# An antibody Fv against a Cetobacterium glutaredoxin family protein

Target, a glutaredoxin family protein from Cetobacterium: MKIILFTLPTCKYCIPAKELLNDRKDIKIINLESHEELAIKYGIRSVPTLIEERCNEFKSYVGLDQIQEFIKKNTYSKPCCKDN

Starting Fv, with heavy (HC) and light (LC) chains each numbered sequentially: VH: EVQLQESGPSLVKPSQTLSLTCSVTGDSVTSAEWSWIRKFPGNKLEYMGYINVFGSTGYHPSLKSRISITRDTSKNQYYLQLNSVTTEDTATYYCARIAGDYWGQGTSVTVSS VL: DIVLTQSPATLSVTPGDSVSLSCRASQSIDNGLHWYQQKSHESPRLLIKYASKLASGIPSRFSGSGSGTDFTLSINSVETEDFGMYFCQQGYGKIVTFGGGTKLEIK

This is the structural model for those sequences.
Amino acid sequence: MKIILFTLPTCKYCIPAKELLNDRKDIKIINLESHEELAIKYGIRSVPTLIEERCNEFKSYVGLDQIQEFIKKNTYSKPCCKDN
Amino acid sequence: EVQLQESGPSLVKPSQTLSLTCSVTGDSVTSAEWSWIRKFPGNKLEYMGYINVFGSTGYHPSLKSRISITRDTSKNQYYLQLNSVTTEDTATYYCARIAGDYWGQGTSVTVSS
Amino acid sequence: DIVLTQSPATLSVTPGDSVSLSCRASQSIDNGLHWYQQKSHESPRLLIKYASKLASGIPSRFSGSGSGTDFTLSINSVETEDFGMYFCQQGYGKIVTFGGGTKLEIK
């Protein structure tokens, strides 16, 4: 399972989103500038957006409110399950 | 929190260009995808197009030759231009975030001689 | 273009009734179907995203189900503020399209 926070440099709410998550070392923070292919892959249509990806599936948490809901789940990054 | 407000003329003559402004508060025009949607007499909704977080646009194929969506980061606004209007463009025009999680109040535009 | 067909066109009910509104897609859109409410003189409001996920601030009496081509919006115990128009929308295809709407009106 991967956990990614997508951001842009001009993003007003990306600063507080990073602050909410600053103690989470298992979350990758990706600046979408010059990475339009990642926005297409994950269907990113606003920032900040947090993606929780597990075994070729992903769940989106759009904006500060949903990122706070993600934090309440207390979910941590894990290796993807191996299929037989 | 996020608020959108349309502004522009309520009456436009055939063959002219319709120009509308959407003023955004509570979010940045560069932090989300922003859309224009119109509602015709008879309650038919049409998605006109968008401008995404990168500033790239996508338009409904039937409008592609005459529509333009742009944005101004310093004013936190985005715009619709629709060229060569006809009476069939008479509608209520909405600005919307991400195709509709927040909508403006709508502005009624009549195209008439 | 992906065509969304809503039925019925009009649904007349008494407050307290439970109702279901249908939206059928002309081809599979997986779970890419969203529901909107529009009351008289108001802007549309998002109710359900991705077929079944309740939008923020929407009462739990609203629910959505379906996938592929057949989708349902359900209202458990209609309240007087629920009367108005309901639209489905798909963003799965290249072109966003809307259904023709269902009018929910008081009997």

All structures and binding effects described here are computed predictions, not measurements.

## Round 1: HC D27L and HC E33D

Q: What happens when CDR-H1 receives HC D27L and HC E33D?

A: The variant is expected to be a weaker binder, so the starting Fv remains the working design. HC D27 has no stable contact, but HC E33 meets target R45 through packing, a salt bridge and a hydrogen bond between backbones. Aspartate keeps the charge with one methylene less, which may leave it short of the arginine. The variant cannot be docked reliably, and neither replacement can be singled out.

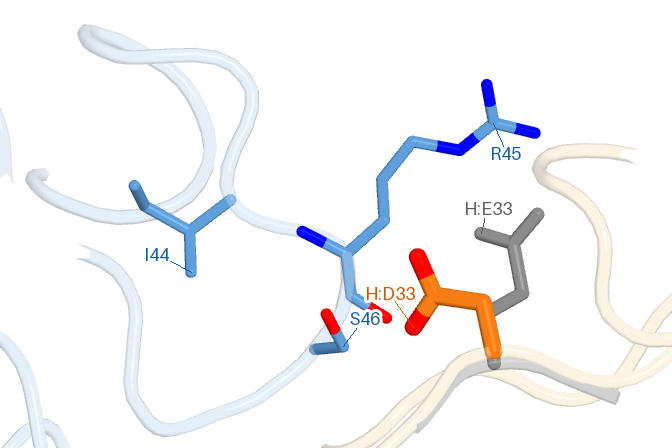
HC E33D overlaid on the earlier pose near target I44, R45 and S46, with the old side chain gray, the new one orange and target residues blue. Each close-up shows one of several predicted models, with close polar atoms joined by dashes; a bond that most other predictions lack is treated as absent in the text.

## Round 2: HC S56L and HC I98T

Q: How does the design respond to HC S56L in CDR-H2 with HC I98T in CDR-H3?

A: The pair is predicted to diminish binding and is dropped. HC S56 only grazes target E36, while HC I98 rests against target R45 and S46. Threonine offers less nonpolar surface for that packing, and leucine is an unpromising neighbor for a carboxylate. Either could matter, but the model gives no dependable complex to check.

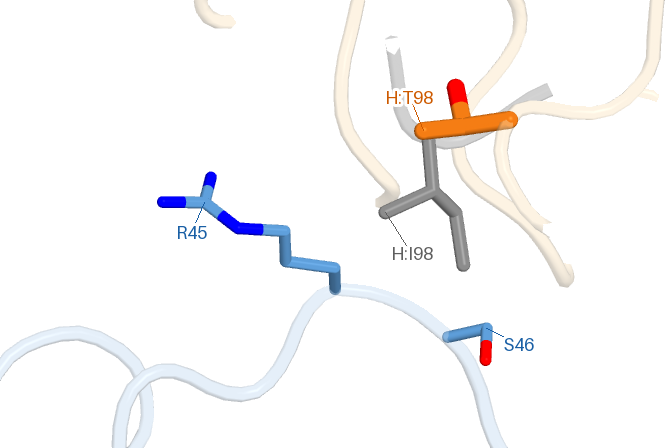
HC I98T beside target R45 and S46.

## Round 3: HC T30R

Q: What is the effect of HC T30R in CDR-H1?

A: It is predicted to be neutral, and the working design is unchanged. Threonine hydrogen bonds to target T10, whereas the longer, positive arginine forms a salt bridge with target E33. One polar interaction replaces another, and the two may be worth about the same here.

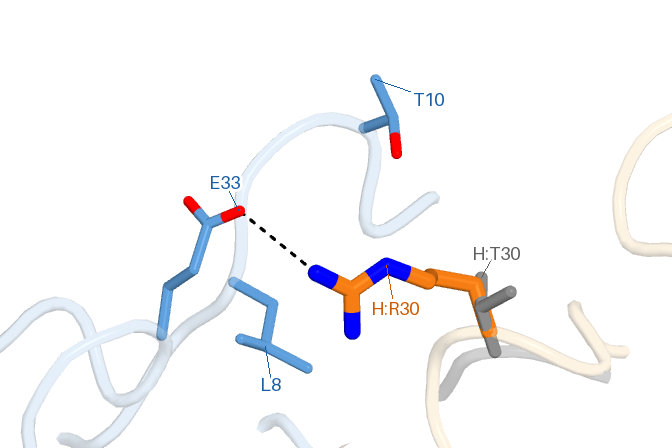
HC T30R with target L8, T10 and E33.

## Round 4: HC S31N and HC E33D

Q: What comes of combining HC S31N and HC E33D in CDR-H1?

A: The predicted effect is negative, and neither is kept. In the working design, these residues form backbone-to-backbone hydrogen bonds with one target loop, HC S31 with V47 and HC E33 with R45. Such bonds need close alignment, which altered side chains could disturb. The variant's placement is uncertain. Both pairs containing HC E33D fare poorly, casting suspicion on the shorter acid without isolating it.

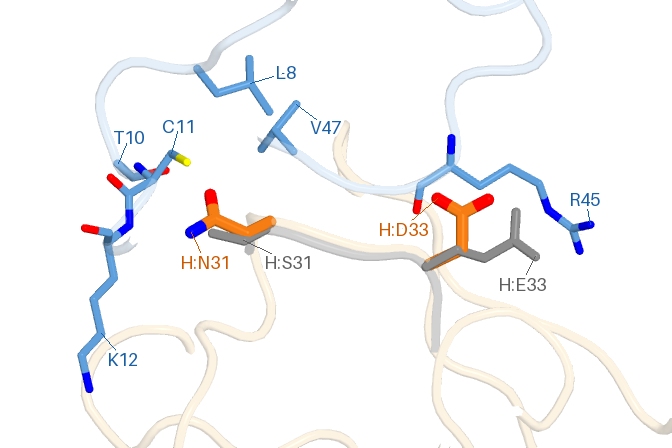
HC S31N and HC E33D overlaid on the earlier pose, near target T10, C11, R45 and V47.

## Round 5: HC S31H and HC A32Y

Q: How do HC S31H and HC A32Y fare in CDR-H1?

A: Together they are predicted to be deleterious and are set aside. HC S31 bonds to the backbone of target V47, and HC A32 lies against target S46. Two rings in place of two small side chains may crowd a stretch where the backbones approach closely. That remains an inference, since no trustworthy binding pose emerges.

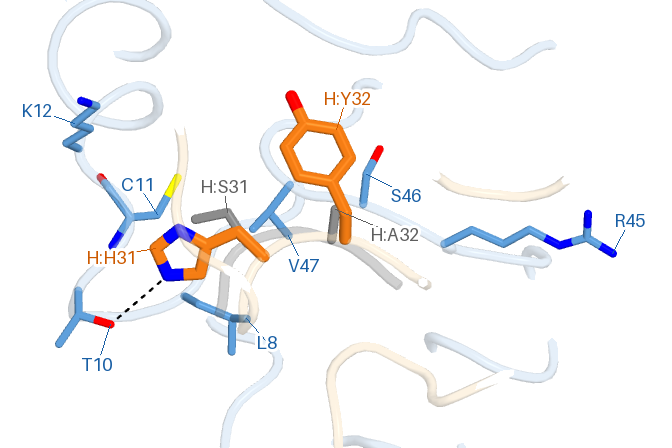
HC S31H and HC A32Y near target C11, R45, S46 and V47.

## Round 6: HC V53L

Q: What does HC V53L do in CDR-H2?

A: It is predicted to boost binding and enters the working design. Valine packs against target L8 alone. Leucine keeps that contact and also reaches target R45, S46 and V47. Its extra carbon and more distant branch point probably let it fill the space between the two target loops without burying a polar group.

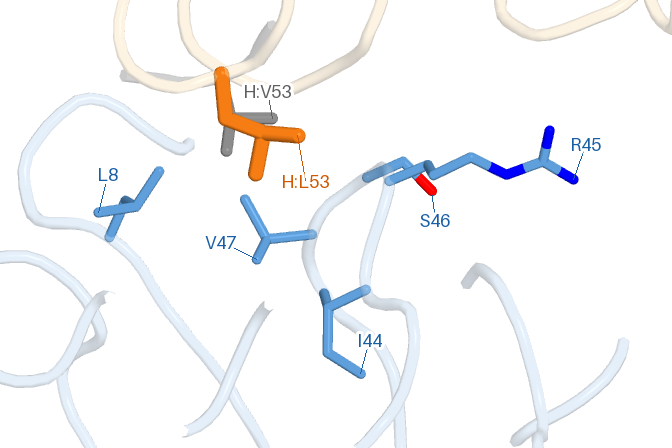
HC V53L among target L8, R45, S46 and V47.

## Round 7: LC K49P

Q: Does LC K49P, in the framework, make a difference?

A: The replacement is predicted to be harmless but brings no gain, so it is not adopted. Lysine only brushes target Q66, and proline makes no lasting contact. The position appears to contribute little to the interface.

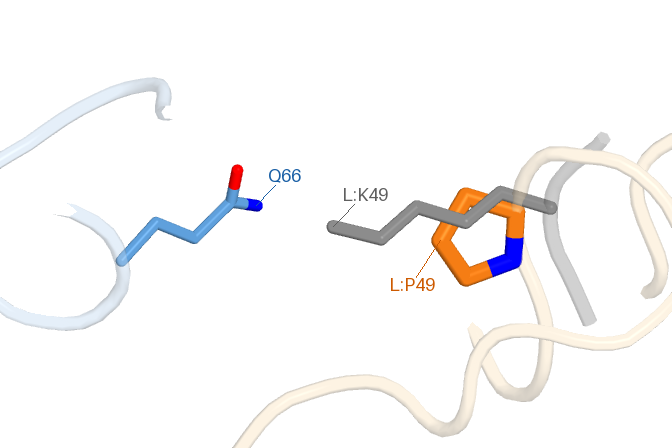
LC K49P with target Q66.

## Round 8: HC G26E and LC G91D

Q: What follows from HC G26E in CDR-H1 and LC G91D in CDR-L3?

A: This variant is expected to be a stronger binder and becomes the working design. HC E26 preserves the glycine's backbone hydrogen bond to target Y13 and adds a salt bridge to K12 on the same helix. LC G91 has no regular partner, but LC D91 forms a salt bridge with target R45, which now has an acid from each chain. Both replacements complement a positive charge, though their separate contributions are unknown.

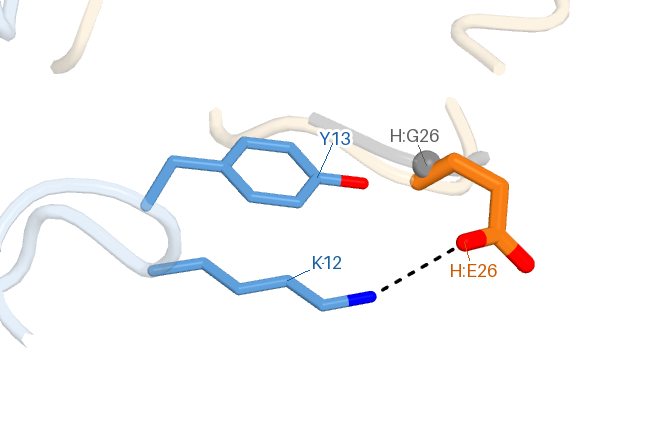
HC G26E beside target K12 and Y13.

## Round 9: HC F54P and LC S56G

Q: What about HC F54P in CDR-H2 with LC S56G in CDR-L2?

A: The pair is predicted to be very harmful and is discarded. The ring of HC F54 covers target L32, H35, E36 and A39, while LC S56 scarcely reaches target D65. Proline removes that broad surface and restricts the loop's backbone, making it the likelier cause. However, it is not tried alone, and the modelled complex is unreliable.

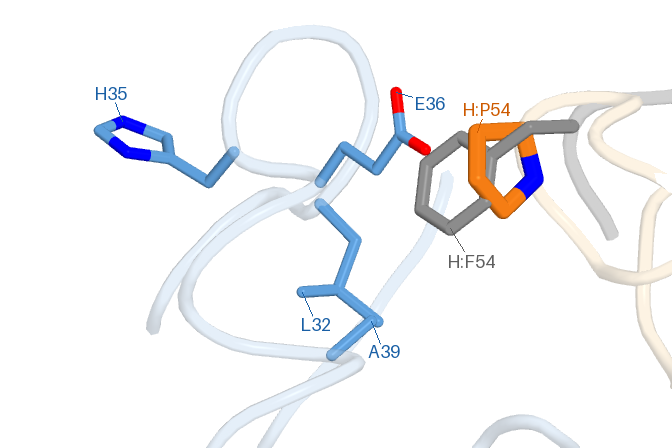
HC F54P facing target L32, H35, E36 and A39.

## Round 10: HC L53D and HC S56K

Q: How is binding affected by HC L53D and HC S56K in CDR-H2?

A: The predicted effect is strongly negative, and the working design stands. HC L53 sits among target L8, R45, S46 and V47. Despite the nearby arginine, aspartate would probably pay heavily for shedding water beside leucine and valine. Lysine at HC 56 could in principle pair with target E36, which the serine just skims, but the model finds no convincing arrangement in which to see this.

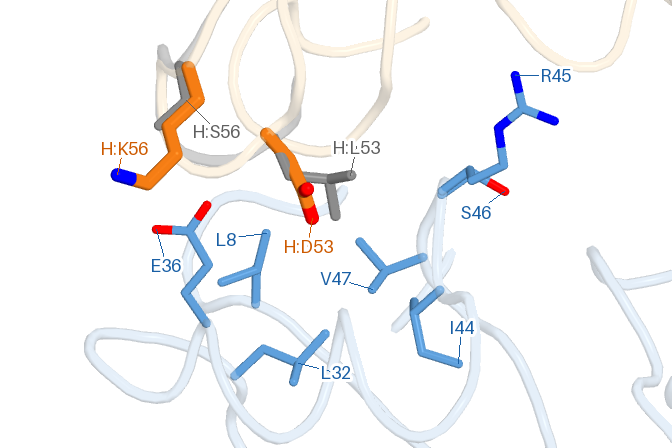
HC L53D and HC S56K overlaid on the earlier pose, near target L8, E36, R45 and V47.

## Round 11: HC L53V and HC F54R

Q: What results from HC L53V together with HC F54R?

A: The variant is expected to be a much weaker binder and is not kept. Valine reverses the replacement from round 6, presumably giving up leucine's reach to target R45, S46 and V47. Arginine puts a flexible, charged chain where a ring covers target L32, H35, E36 and A39. The variant has no reliable pose although earlier valine designs do, which points tentatively to the loss of phenylalanine.

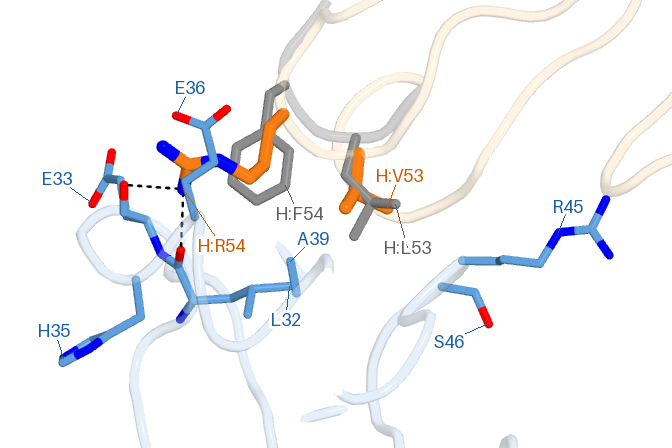
HC L53V and HC F54R with target L32, H35, E36, A39, R45 and S46.

## Round 12: HC N52F and HC L53I

Q: Where do HC N52F and HC L53I, in CDR-H2, leave the design?

A: They are predicted to diminish binding sharply and are dropped. HC N52 hydrogen bonds to target E36; phenylalanine cannot, and leans on target I44 instead. Isoleucine at HC 53 retains target R45 and S46 but loses L8 and V47. Like valine, it branches close to the backbone, so shape may matter here as well as hydrophobicity. The lost hydrogen bond could equally explain the decline.

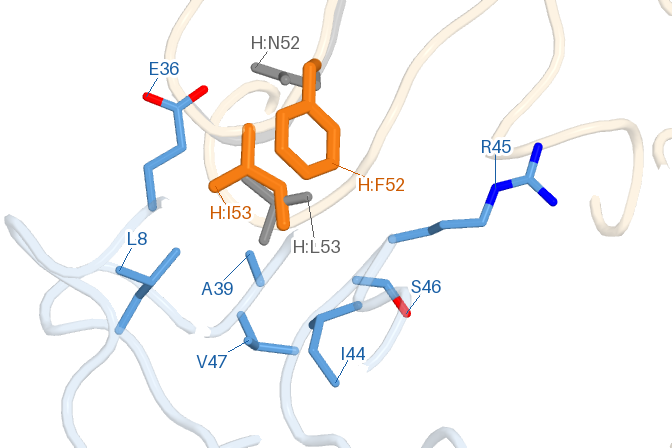
HC N52F and HC L53I near target L8, E36, I44, R45, S46 and V47.

## Round 13: HC E26G and HC S31K

Q: What happens with HC E26G and HC S31K in CDR-H1?

A: The combination is predicted to be deleterious, so the working design stays. Glycine gives up the salt bridge to target K12 and the hydrogen bond to Y13, leaving only a faint touch on Y13. HC K31 keeps the backbone bond to target V47, packs against L8, C11 and V47, and hydrogen bonds to the backbone of P9. Meanwhile, HC T30 loses its bond to target T10. The lysine's new contacts apparently do not offset these losses.

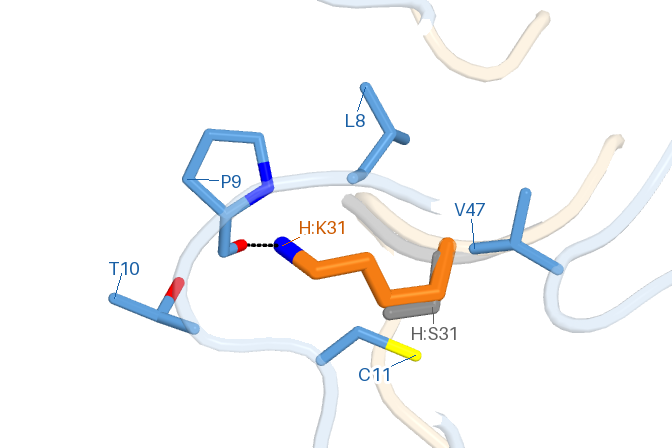
HC S31K among target L8, P9, T10, C11 and V47.

## Round 14: HC T30R and HC W34Q

Q: What does HC T30R do when paired with HC W34Q in CDR-H1?

A: The pair is predicted to boost binding greatly, and both are carried forward. Arginine again trades the hydrogen bond to target T10 for a salt bridge with target E33. Neither tryptophan nor glutamine at HC 34 makes steady contact. Elsewhere, HC D27 gains a hydrogen bond to the backbone of target K12 and packing against Y13, and HC I98 gains packing against target S46.

Since HC T30R alone is predicted to be neutral in round 3, removing the bulky tryptophan may let the loop settle differently. But the working design has changed since then, and HC W34Q is never tried alone, so the credit stays with the pair.

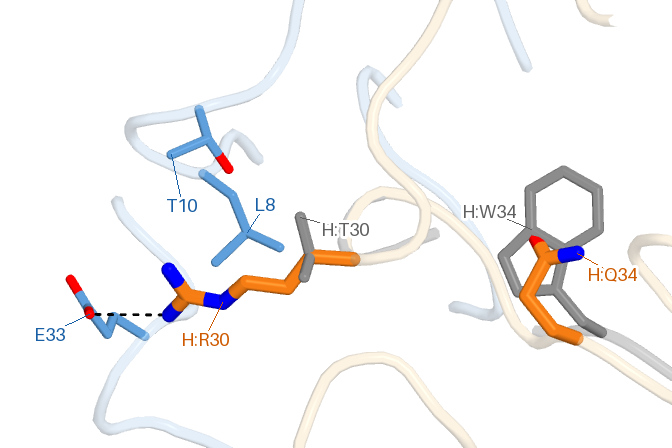
HC T30R and HC W34Q, shown with target L8, T10 and E33.

## Round 15: HC A99Q

Q: How does HC A99Q in CDR-H3 compare with the working design?

A: Predicted binding is about the same, and alanine stays. It makes only glancing contact with target R45, whereas glutamine hydrogen bonds to the side chain and backbone of target S46 and packs against V62. HC V2 also meets target Y13. However, HC E33 loses its salt bridge to target R45, and HC I98 loses its packing against R45 and S46. The gains and losses seem to cancel.

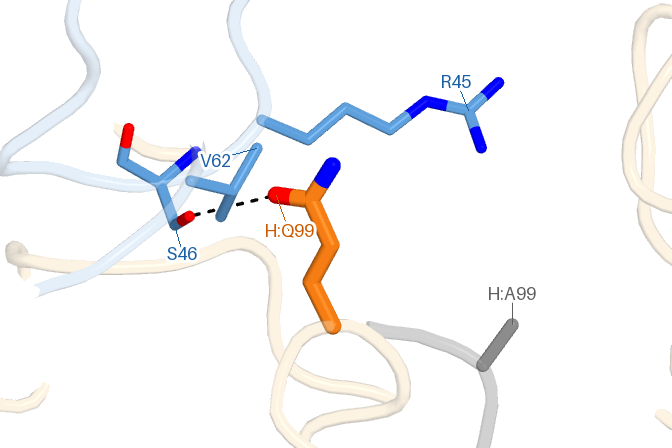
HC A99Q with target R45, S46 and V62, the earlier binder overlaid on the new pose.

## Round 16: LC G93S

Q: What is the effect of LC G93S in CDR-L3?

A: It is predicted to be neutral and is not retained. Neither glycine nor serine holds a contact with the target, so the added hydroxyl seems to have nothing to act on.

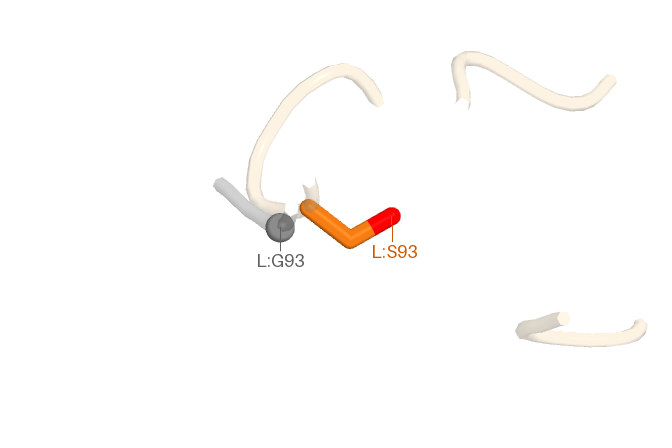
LC G93S, with no target residue close enough to draw.

## The resulting design

The best design comes from round 14 and carries HC G26E, T30R, W34Q and V53L with LC G91D. It is expected to be a much stronger binder than the starting Fv, and its interface is modelled with confidence.

Its sequence: VH: EVQLQESGPSLVKPSQTLSLTCSVTEDSVRSAEQSWIRKFPGNKLEYMGYINLFGSTGYHPSLKSRISITRDTSKNQYYLQLNSVTTEDTATYYCARIAGDYWGQGTSVTVSS VL: DIVLTQSPATLSVTPGDSVSLSCRASQSIDNGLHWYQQKSHESPRLLIKYASKLASGIPSRFSGSGSGTDFTLSINSVETEDFGMYFCQQDYGKIVTFGGGTKLEIK

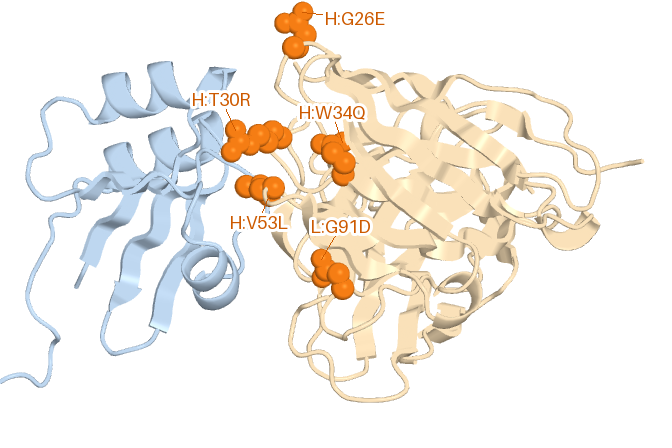
The whole complex, with the target pale blue, the binder pale orange and side chains that differ from the start as orange spheres.

## What this target wants from a binder

The predictions favor a close fit to the target loop from R45 to V47. HC S31 and E33 bond to its backbone, small HC A32 and nonpolar HC I98 pack against it, and HC E33 and LC D91 supply acids for R45. Leucine is preferred at HC 53, linking that loop to target L8, and a ring at HC 54 covers target L32, H35, E36 and A39.

Around this core, the predictions favor complementary polar groups: glutamate at HC 26 for target K12, aspartate at HC 27 for the K12 backbone, and hydrogen bond donors at HC 52 and 56 for target E36. Arginine at HC 30 pairs with target E33, with a predicted gain seen only alongside glutamine at HC 34.

They disfavor shortening HC E33 or I98, crowding HC 31 and 32, placing charge or early branching at HC 53, and removing the ring at HC 54, although most of this evidence comes from paired replacements. New contacts offer little predicted benefit when they displace existing ones.